User: The target is Polymerase nucleotidyl transferase domain-containing protein: MTSDIGQIKTKVYPVFKKYRVSKSAVFGSIARGEAKKNSDIDILVQLPADSSLLDLIALKIELEKKLGKNVDLLTYKSISPLLKATVLKDQIPLL

The starting antibody Fv, with heavy (HC) and light (LC) chains each numbered sequentially, is: VH: QVQLVQSGAEVKKPGASVKVSCKASGYTFTDYVMNWVRQATGQGLEWMGWMYPERGNTGYAQKFQGRVTMTRNTSISTAYMELSSLRSEDTAVYYCAREPDDDSDEPQLGLEVWGQGTTVTVSS VL: QSVLTQPPSVSAAPGQKVTISCSGSSSNIGDYGAYWYQQLPGTAPKLLIYSNNKRPSGIPDRFSGSKSGTSATLGITGLQTGDEADYYCGTPEDSPGLADVFGGGTKLTVL

Backbone model:
């Protein structure tokens, strides 16, 4: 299980270069060690300030392709206020 | 056939700049990150940075931040590395190297395709 | 001050086996695994092993790799004089720049 984060890092690293991701983490069930076989992967990213919604959608698609799983992709700005403290506390850095 | 062909050897004086070119062929140049690595005589490999041709964005090793600029011309599939304020310690062979193919079976990091190297000599 | 530590040299007789170690940390080999490069005299480096233990096409199976925790090992069996080269381990490092790092290199002599 400890290599799951390393495998994710390895697969997403090239995509992060391409989209200029400056900061990233996993959160949710993977970060808590509770992931099931078919769980979505919850990923936080920091993108350049001039990034568009289309850039975010393109990034999500590329990450899903690399990881072979559904990706729930959020920016740090878009974390629900209700969940923000928990997400930031439990996150495991990718970048 | 995937190939990286670099510009010829350069001799420079201290304080000058050098710009090494790396012409790519046999693949879609804009799809792959290009890296630059140097090697001083009798020394190990030293990673300098990467450049993504599609967007022109870069990541530089801290040692070279402020002295290196990595660019490209996508119309001729060519990457460039420019190093300024040259010193004798910058005497080295400079390589361009491309990231691996995007194979979904196994994540591949590392440097799969290498140019032949460009010798840069800095002497007074 | 290499992040990845390799012995500076190793030697063995033709036909023998040699191993080359690469020590790293959780933030590099631990997370990303190890890659190995062969550099024959006067040539550019060549990818020899990727993803700890995989060989690119054209690399004979007497070259092998493994990883244990934060360390990696390159194994070469049936040594030939043509294997005399410098061998480098490499891996990504956690960093805002998405850096790559290399070991200091190991010179293999076949005596």
């Amino acid at each position: 299980m400890t290599s799951d984060i390393g495998q994710i890092k390895t697969k997403v690293y090239p995509v992060f270069k391409k989209y200029r991701v400056s900061k990233s983490a996993v959160f949710g069930s993977i970060a808590r060690g509770e992931a099931k076989k078919n769980s979505d992967i919850d990923i936080l990213v920091q993108l350049p300030a001039d990034s568009s919604l289309l850039d975010l959608i393109a990034l999500k698609i590329e990450l899903e392709k690399k990881l072979g799983k559904n990706v729930d992709l959020l920016t740090y700005k878009s974390i629900s206020p209700l969940l923000k403290a928990t997400v930031l506390k439990d996150q495991i850095p990718l970048l | 056939q995937v190939q990286l062909v670099q510009s010829g050897a350069e001799v420079k004086k201290p304080g000058a700049s050098v710009k090494v070119s790396c012409k790519a062929s046999g693949y879609t140049f804009t799809d792959y990150v290009m890296n630059w690595v140097r090697q001083a005589t009798g020394q190990g490999l030293e990673w300098m940075g990467w450049m993504y041709p599609e967007r022109g964005n870069t990541g530089y090793a801290q040692k070279f931040q402020g002295r290196v600029t990595m660019t490209r011309n996508t119309s001729i599939s060519t990457a460039y590395m420019e190093l300024s304020s040259l010193r004798s310690e910058d005497t080295a062979v400079y390589y361009c190297a491309r990231e691996p193919d995007d194979d979904s079976d196994e994540p591949q990091l590392g440097l799969e395709v290498w140019g032949q190297g460009t010798t840069v000599t800095v002497s007074s | 001050q290499s992040v990845l530590t390799q012995p500076p040299s190793v030697s063995a007789a033709p036909g023998q086996k040699v191993t080359i170690s690469c020590s790293g940390s959780s933030s590099n080999i631990g997370d990303y695994g190890a890659y190995w490069y062969q550099q024959l005299p006067g040539t550019a480096p060549k990818l020899l092993i990727y993803s700890n233990n995989k060989r690119p096409s054209g690399i004979p199976d007497r070259f092998s790799g493994s990883k244990s925790g934060t360390s990696a090992t390159l194994g070469i069996t049936g040594l030939q004089t043509g294997d005399e080269a410098d061998y480098y381990c490499g891996t990504p490092e956690d960093s805002p720049g998405l850096a790559d790092v290399f070991g200091g290199g190991t010179k293999l002599t076949v005596l």

Each variant's structure and change in binding are computed predictions, not measurements.

Imagine a version that differs only by LC Y32G. How does its affinity compare?

Model: Its predicted affinity is far lower. LC Tyr32, in CDR-L1, lies against target Lys9, Thr10 and Tyr13. With glycine, the binder has no reliable placement, probably because the ring covering that stretch of helix is gone. The starting design remains the parent, the best design so far, on which the next swap is made.

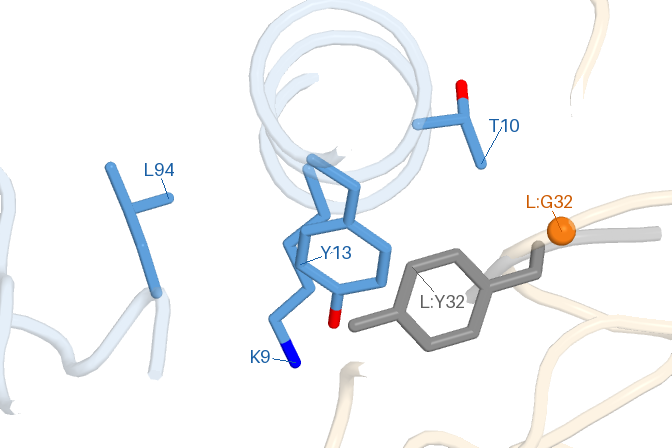
LC Y32G is shown with the old side chain in gray, the new residue in orange, and target Lys9, Thr10 and Tyr13 in blue. Dashes in these pictures mark polar contacts in a single prediction; the text counts only contacts that most of the models share.

User: Would LC P92V strengthen the binder's grip?

Model: No, it greatly weakens the predicted grip. LC Pro92, in CDR-L3, rests against target Tyr13, and the valine version finds no dependable binding position. Proline's compact ring may both fit the tyrosine and hold the loop in shape.

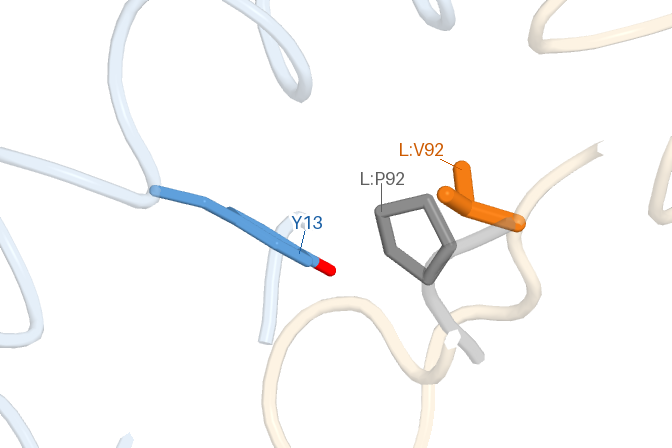
LC P92V is shown beside target Tyr13.

User: Is HC P107L an upgrade?

Model: No, it is predicted to be a large downgrade. HC Pro107, in CDR-H3, meets target Thr10 and Lys11. With leucine the complex becomes uncertain, perhaps because a bigger side chain and a freer backbone disturb the loop's fit against the helix.

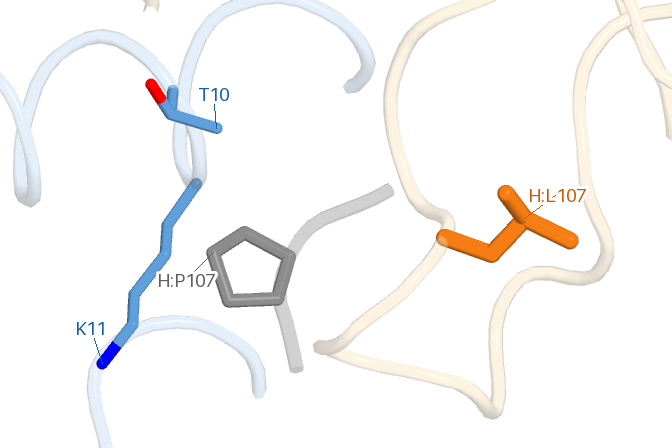
HC P107L is laid onto the parent's pose, near target Thr10 and Lys11.

User: Does HC R55N reduce affinity?

Model: No, predicted affinity increases, and this becomes the parent. In CDR-H2, HC Asn55 keeps arginine's hydrogen bond to the target Lys18 backbone but gives up contact with target Tyr19. HC Asn57 moves its hydrogen bond from the backbone of target Lys17 to that of Lys18. HC Val33 gains contact with target Lys18 and HC Trp50 with target Arg20, while HC Glu99 loses its salt bridge to target Lys18. A short, neutral side chain plausibly suits this positive patch better than arginine.

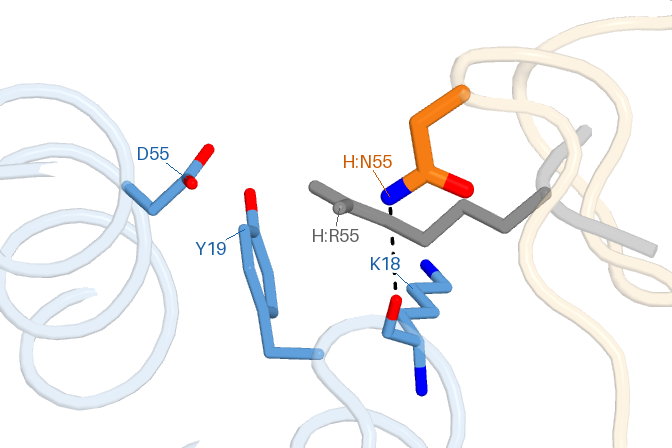
HC R55N is shown with target Lys18 and Tyr19.

User: Suppose the new parent changes only by HC V33F. How does affinity compare?

Model: It is predicted to be much lower. In CDR-H1, phenylalanine keeps valine's contacts with target Lys17 and Lys18 and adds Pro14. Elsewhere, though, HC Trp50 leaves target Arg20, LC Glu93 loses a backbone hydrogen bond with target Tyr13, and LC Asp100 loses a salt bridge to target Lys17. The larger ring may shift the surrounding loops.

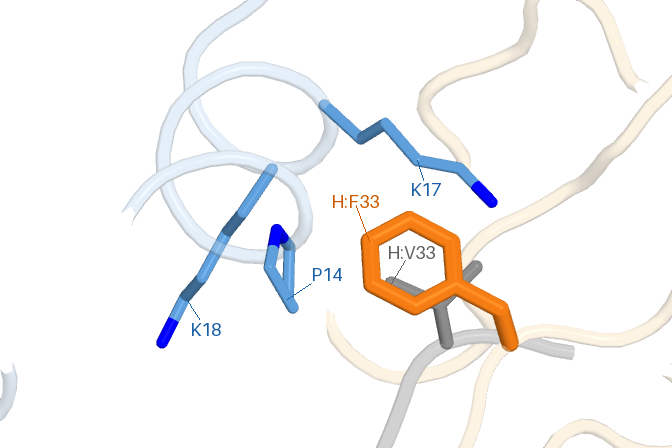
HC V33F is shown against target Pro14, Lys17 and Lys18.

User: Would HC Y52D tighten the grip?

Model: No, the modelled grip is far weaker. HC Tyr52, in CDR-H2, lies along target Lys18, and aspartate leaves no trustworthy arrangement of the complex. Although an acid can pair with lysine, it probably cannot replace a ring's contact with the lysine's hydrocarbon stem.

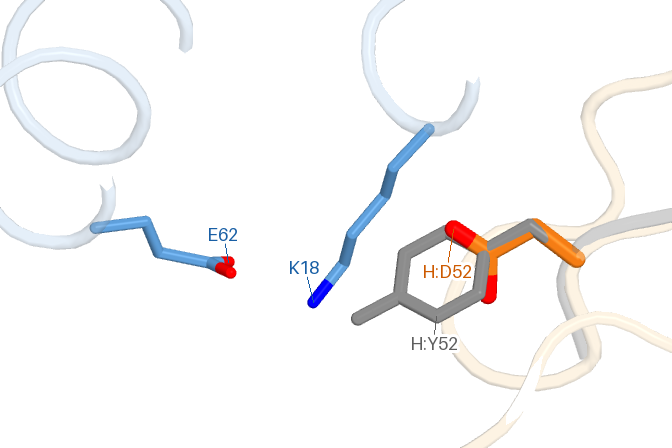
HC Y52D is shown with target Lys18 and Glu62.

User: Is LC P92W an upgrade?

Model: No, the prediction is a steep downgrade. Proline's contact with target Tyr13 gives way to an unsettled complex. Since valine and tryptophan both fare badly, the position seems to depend on proline's shape or rigidity more than on hydrophobic surface.

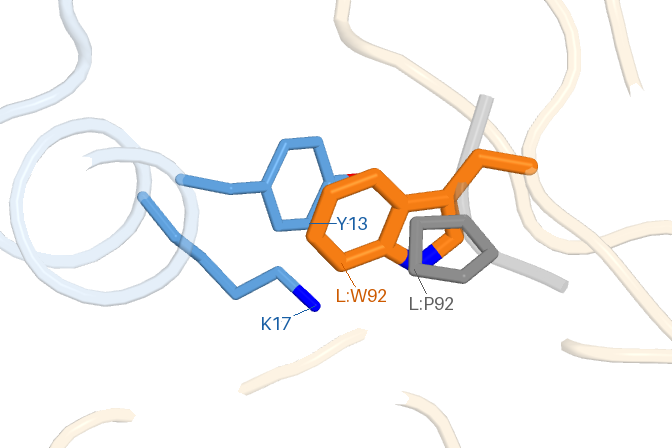
LC P92W is overlaid on the parent's pose, beside target Tyr13 and Lys17.

User: Does LC D100S lower affinity?

Model: No, computed affinity rises, and the swap joins HC R55N in the parent. LC Asp100, in CDR-L3, forms a salt bridge with target Lys17, whereas serine makes no lasting target contact. HC Glu99 takes over that bridge, and HC Asp102 gains contact with target Pro14 and a backbone hydrogen bond with target Lys66. Contacts lapse between HC Val33 and target Lys18, HC Trp50 and target Arg20, and HC Pro107 and target Thr10. One acid near target Lys17 may be enough, with a second only competing.

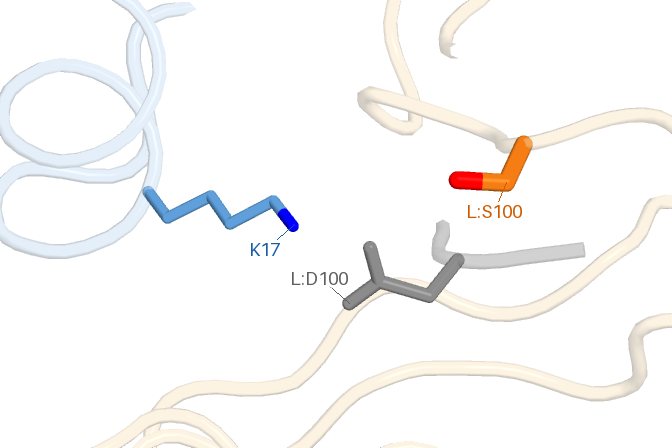
LC D100S is shown beside target Lys17.

User: Imagine this parent with both HC W50D and HC Y52L. Where does affinity land?

Model: Far below the parent's, by prediction. These CDR-H2 rings lie against target Lys17 and Lys18, respectively, and without them the binder cannot be placed with confidence. Lost aromatic packing is a likely cause, but this step cannot divide the blame.

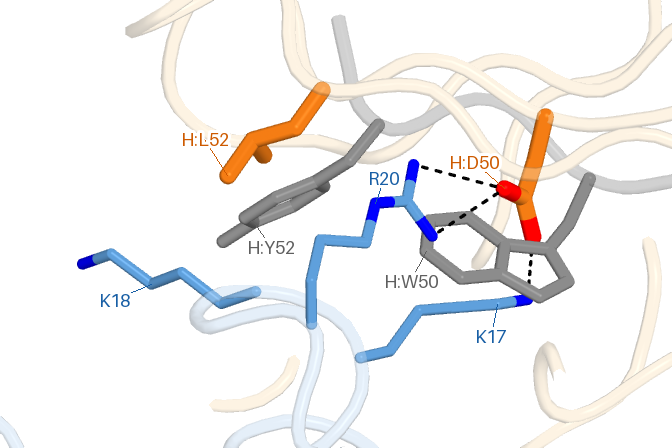
HC W50D and HC Y52L are shown with target Lys17, Lys18 and Arg20.

User: Would HC N55E together with LC D94Y strengthen binding?

Model: No, binding is expected to weaken sharply. In the parent, HC Asn55 bonds to the target Lys18 backbone, and LC Asp94, in CDR-L3, forms a salt bridge with target Lys9. The variant has no reliable binding geometry. Glutamate cannot donate that hydrogen bond and tyrosine lacks the charge, so either swap could contribute.

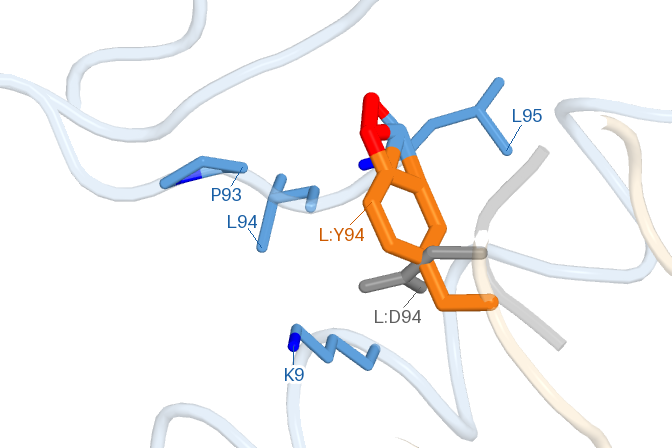
LC D94Y is shown near target Lys9, Pro93, Leu94 and Leu95.

User: Is LC D94Y paired with LC P96L an upgrade?

Model: No, it is a predicted downgrade. LC Tyr94 touches target Lys9 but loses the salt bridge. In the same loop, LC Pro96 only grazes target Val21 and Ser22, and leucine holds no steady contact. HC Asp103 gains a bridge to target Lys65, while LC Glu93 loses its backbone bond with target Tyr13. The milder loss hints that HC N55E does harm in the previous step, though neither step isolates a swap.

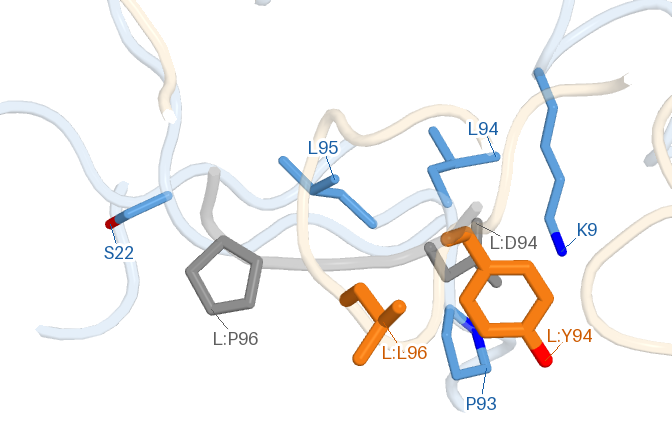
LC D94Y and LC P96L are shown with target Lys9, Ser22 and Pro93 through Leu95.

User: Does HC W50R reduce affinity?

Model: Yes, predicted affinity falls steeply. Tryptophan lies against target Lys17, while arginine leaves the binder's position in doubt. Removing the broad ring and bringing a positive charge toward lysine probably both hurt.

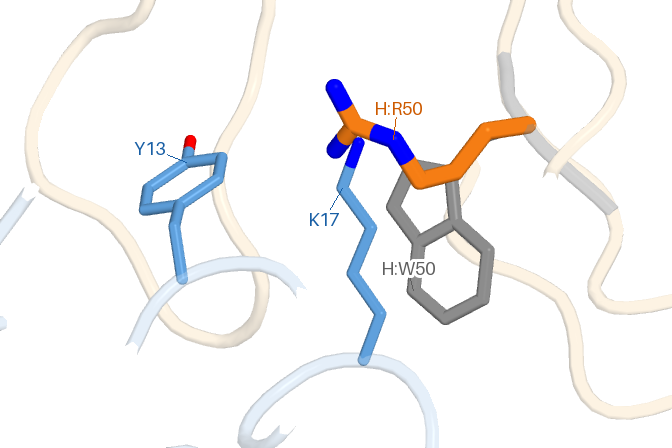
HC W50R is superimposed on the parent's pose, with target Tyr13 and Lys17.

User: Picture the parent with only HC Y52S changed. How does affinity compare?

Model: It is predicted to be lower. Serine does not maintain tyrosine's contact with target Lys18, and HC Val33 loses touch with target Lys17. The penalty is smaller than aspartate's on an earlier parent, but both results suggest that the ring matters.

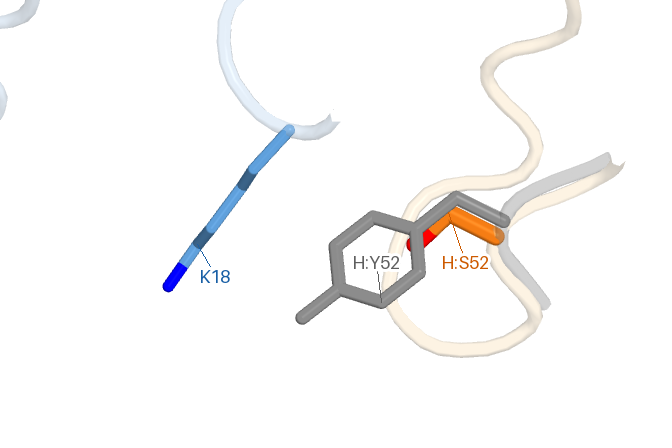
HC Y52S is shown next to target Lys18.

User: Would LC L98A give a firmer grip?

Model: No, the computed grip is much weaker. LC Leu98, in CDR-L3, nestles among target Tyr13, Phe16, Lys17 and Leu95. Alanine keeps the backbone hydrogen bond with target Tyr13 and still touches it and Lys17, but cannot reach Phe16 or Leu95. Leaving that hydrophobic patch uncovered likely explains the loss.

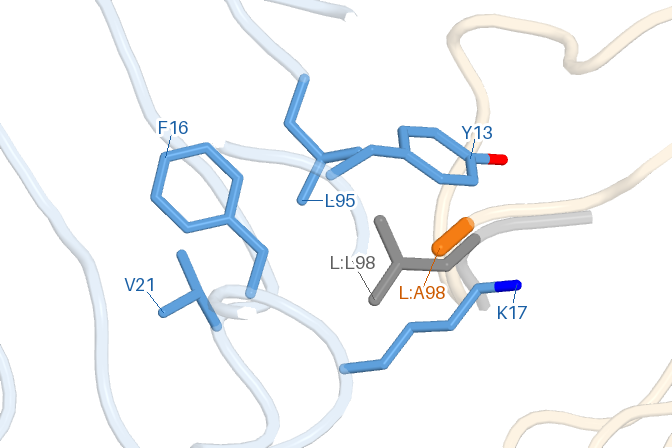
LC L98A is shown among target Tyr13, Phe16, Lys17 and Leu95.

User: Is HC V33F combined with HC D102Y an upgrade?

Model: Yes, it is a predicted upgrade, and both swaps enter the parent. HC Val33 touches only target Lys17, whereas phenylalanine also reaches Pro14 and Lys18. In CDR-H3, HC Tyr102 retains aspartate's contact with target Pro14 and its backbone bond with target Lys66. It adds packing against target Val15, Lys18 and Glu62, plus a hydrogen bond to that glutamate. LC Tyr32 also regains contact with target Thr10.

HC V33F alone does badly on an earlier parent, so its value seems to depend on context. The two rings may work together, but HC D102Y is never tested alone, and LC D100S is now present too.

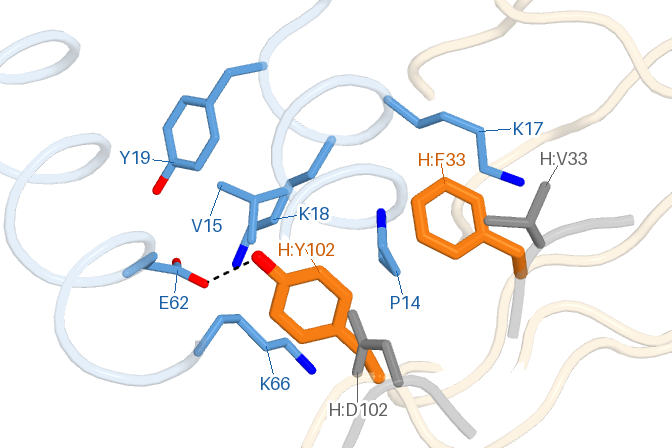
HC V33F and HC D102Y are shown with target Pro14, Val15, Lys17, Lys18, Glu62 and Lys66.

User: Does LC E93Y cost affinity?

Model: Yes, expected affinity drops a long way. LC Glu93, in CDR-L3, makes a backbone hydrogen bond with target Tyr13, and tyrosine instead leans on target Tyr13 and Leu95. Contacts also vanish between LC Pro92 and target Tyr13, HC Pro107 and target Lys11, and HC Leu109 and target Thr10. Making room for the ring may displace both loops.

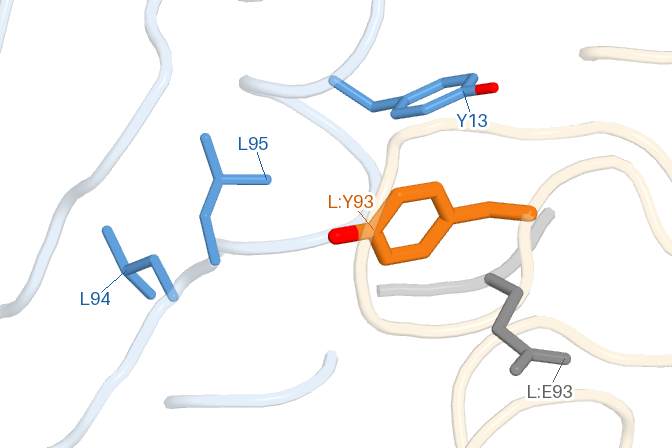
LC E93Y is shown near target Tyr13, Leu94 and Leu95.

User: Imagine adding HC S104Y and LC L98W to the parent. How does affinity compare?

Model: It is far lower in the prediction. HC Ser104, in CDR-H3, just brushes target Lys66, and tyrosine finds no stable contact. LC Trp98 keeps leucine's partners, yet HC Asn55 loses its bond to the target Lys18 backbone, and HC Tyr102 loses target Val15 and Lys18. Extra bulk may tilt the binder, though neither swap can be singled out.

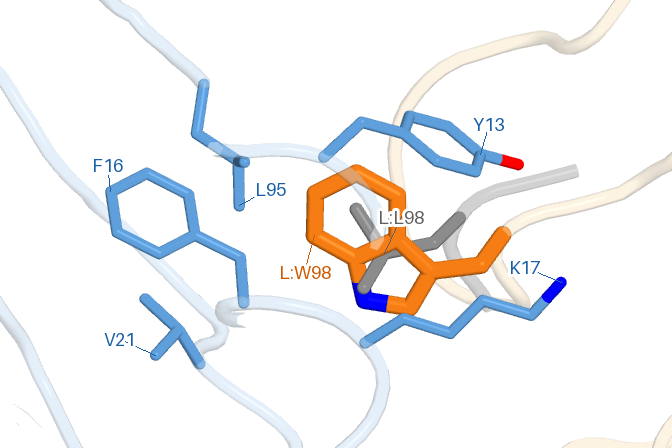
LC L98W is shown among target Tyr13, Phe16, Lys17 and Leu95.

User: Would LC Y32D strengthen the hold on the target?

Model: No, the predicted hold is much weaker. Aspartate only skims target Lys9, Thr10 and Tyr13, which tyrosine covers, and LC Glu93, Leu98 and Ala99 all lose their backbone hydrogen bonds with target Tyr13. Together with the glycine result, this suggests that the ring helps seat that target tyrosine against CDR-L3.

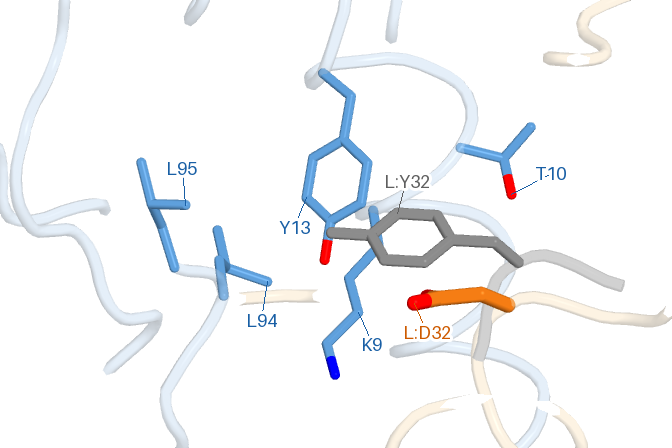
LC Y32D is shown with target Lys9, Thr10 and Tyr13.

User: Which design is best overall, and what does this target want from a binder?

Model: The best carries HC V33F, HC R55N, HC D102Y and LC D100S. It is predicted to bind far better than the start, with a confidently modelled interface.

Its sequence is: VH: QVQLVQSGAEVKKPGASVKVSCKASGYTFTDYFMNWVRQATGQGLEWMGWMYPENGNTGYAQKFQGRVTMTRNTSISTAYMELSSLRSEDTAVYYCAREPDYDSDEPQLGLEVWGQGTTVTVSS VL: QSVLTQPPSVSAAPGQKVTISCSGSSSNIGDYGAYWYQQLPGTAPKLLIYSNNKRPSGIPDRFSGSKSGTSATLGITGLQTGDEADYYCGTPEDSPGLASVFGGGTKLTVL

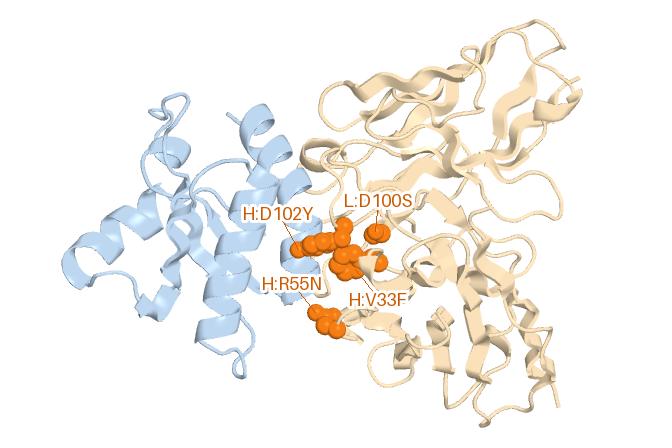
The whole final complex shows the target in pale blue and the binder in pale orange, with side chains that differ from the start as orange spheres.

The predictions favor a binder that covers the target helix from Lys9 to Lys18. Around target Tyr13, they favor an aromatic ring at LC 32, proline at LC 92, and backbone hydrogen bonds from LC Glu93, Leu98 and Ala99, with the leucine reaching target Phe16 and Leu95. Proline is also preferred at HC 107, beside target Lys11.

Around target Pro14, Lys17 and Lys18, they favor aromatic packing from HC Trp50 and Tyr52, joined by HC Phe33 and Tyr102 as a pair, and a neutral hydrogen bond donor at HC 55. The best design keeps acids at LC 31 and 94 for target Lys9 and at HC 99 for target Lys17, with a small neutral residue at LC 100.

They disfavor trading the interface rings for small or charged residues, placing arginine near target Lys17 and Lys18, shortening LC Leu98, and adding bulk at LC 92 or 93. A new local contact seems to be worth little when it unseats the contacts around it.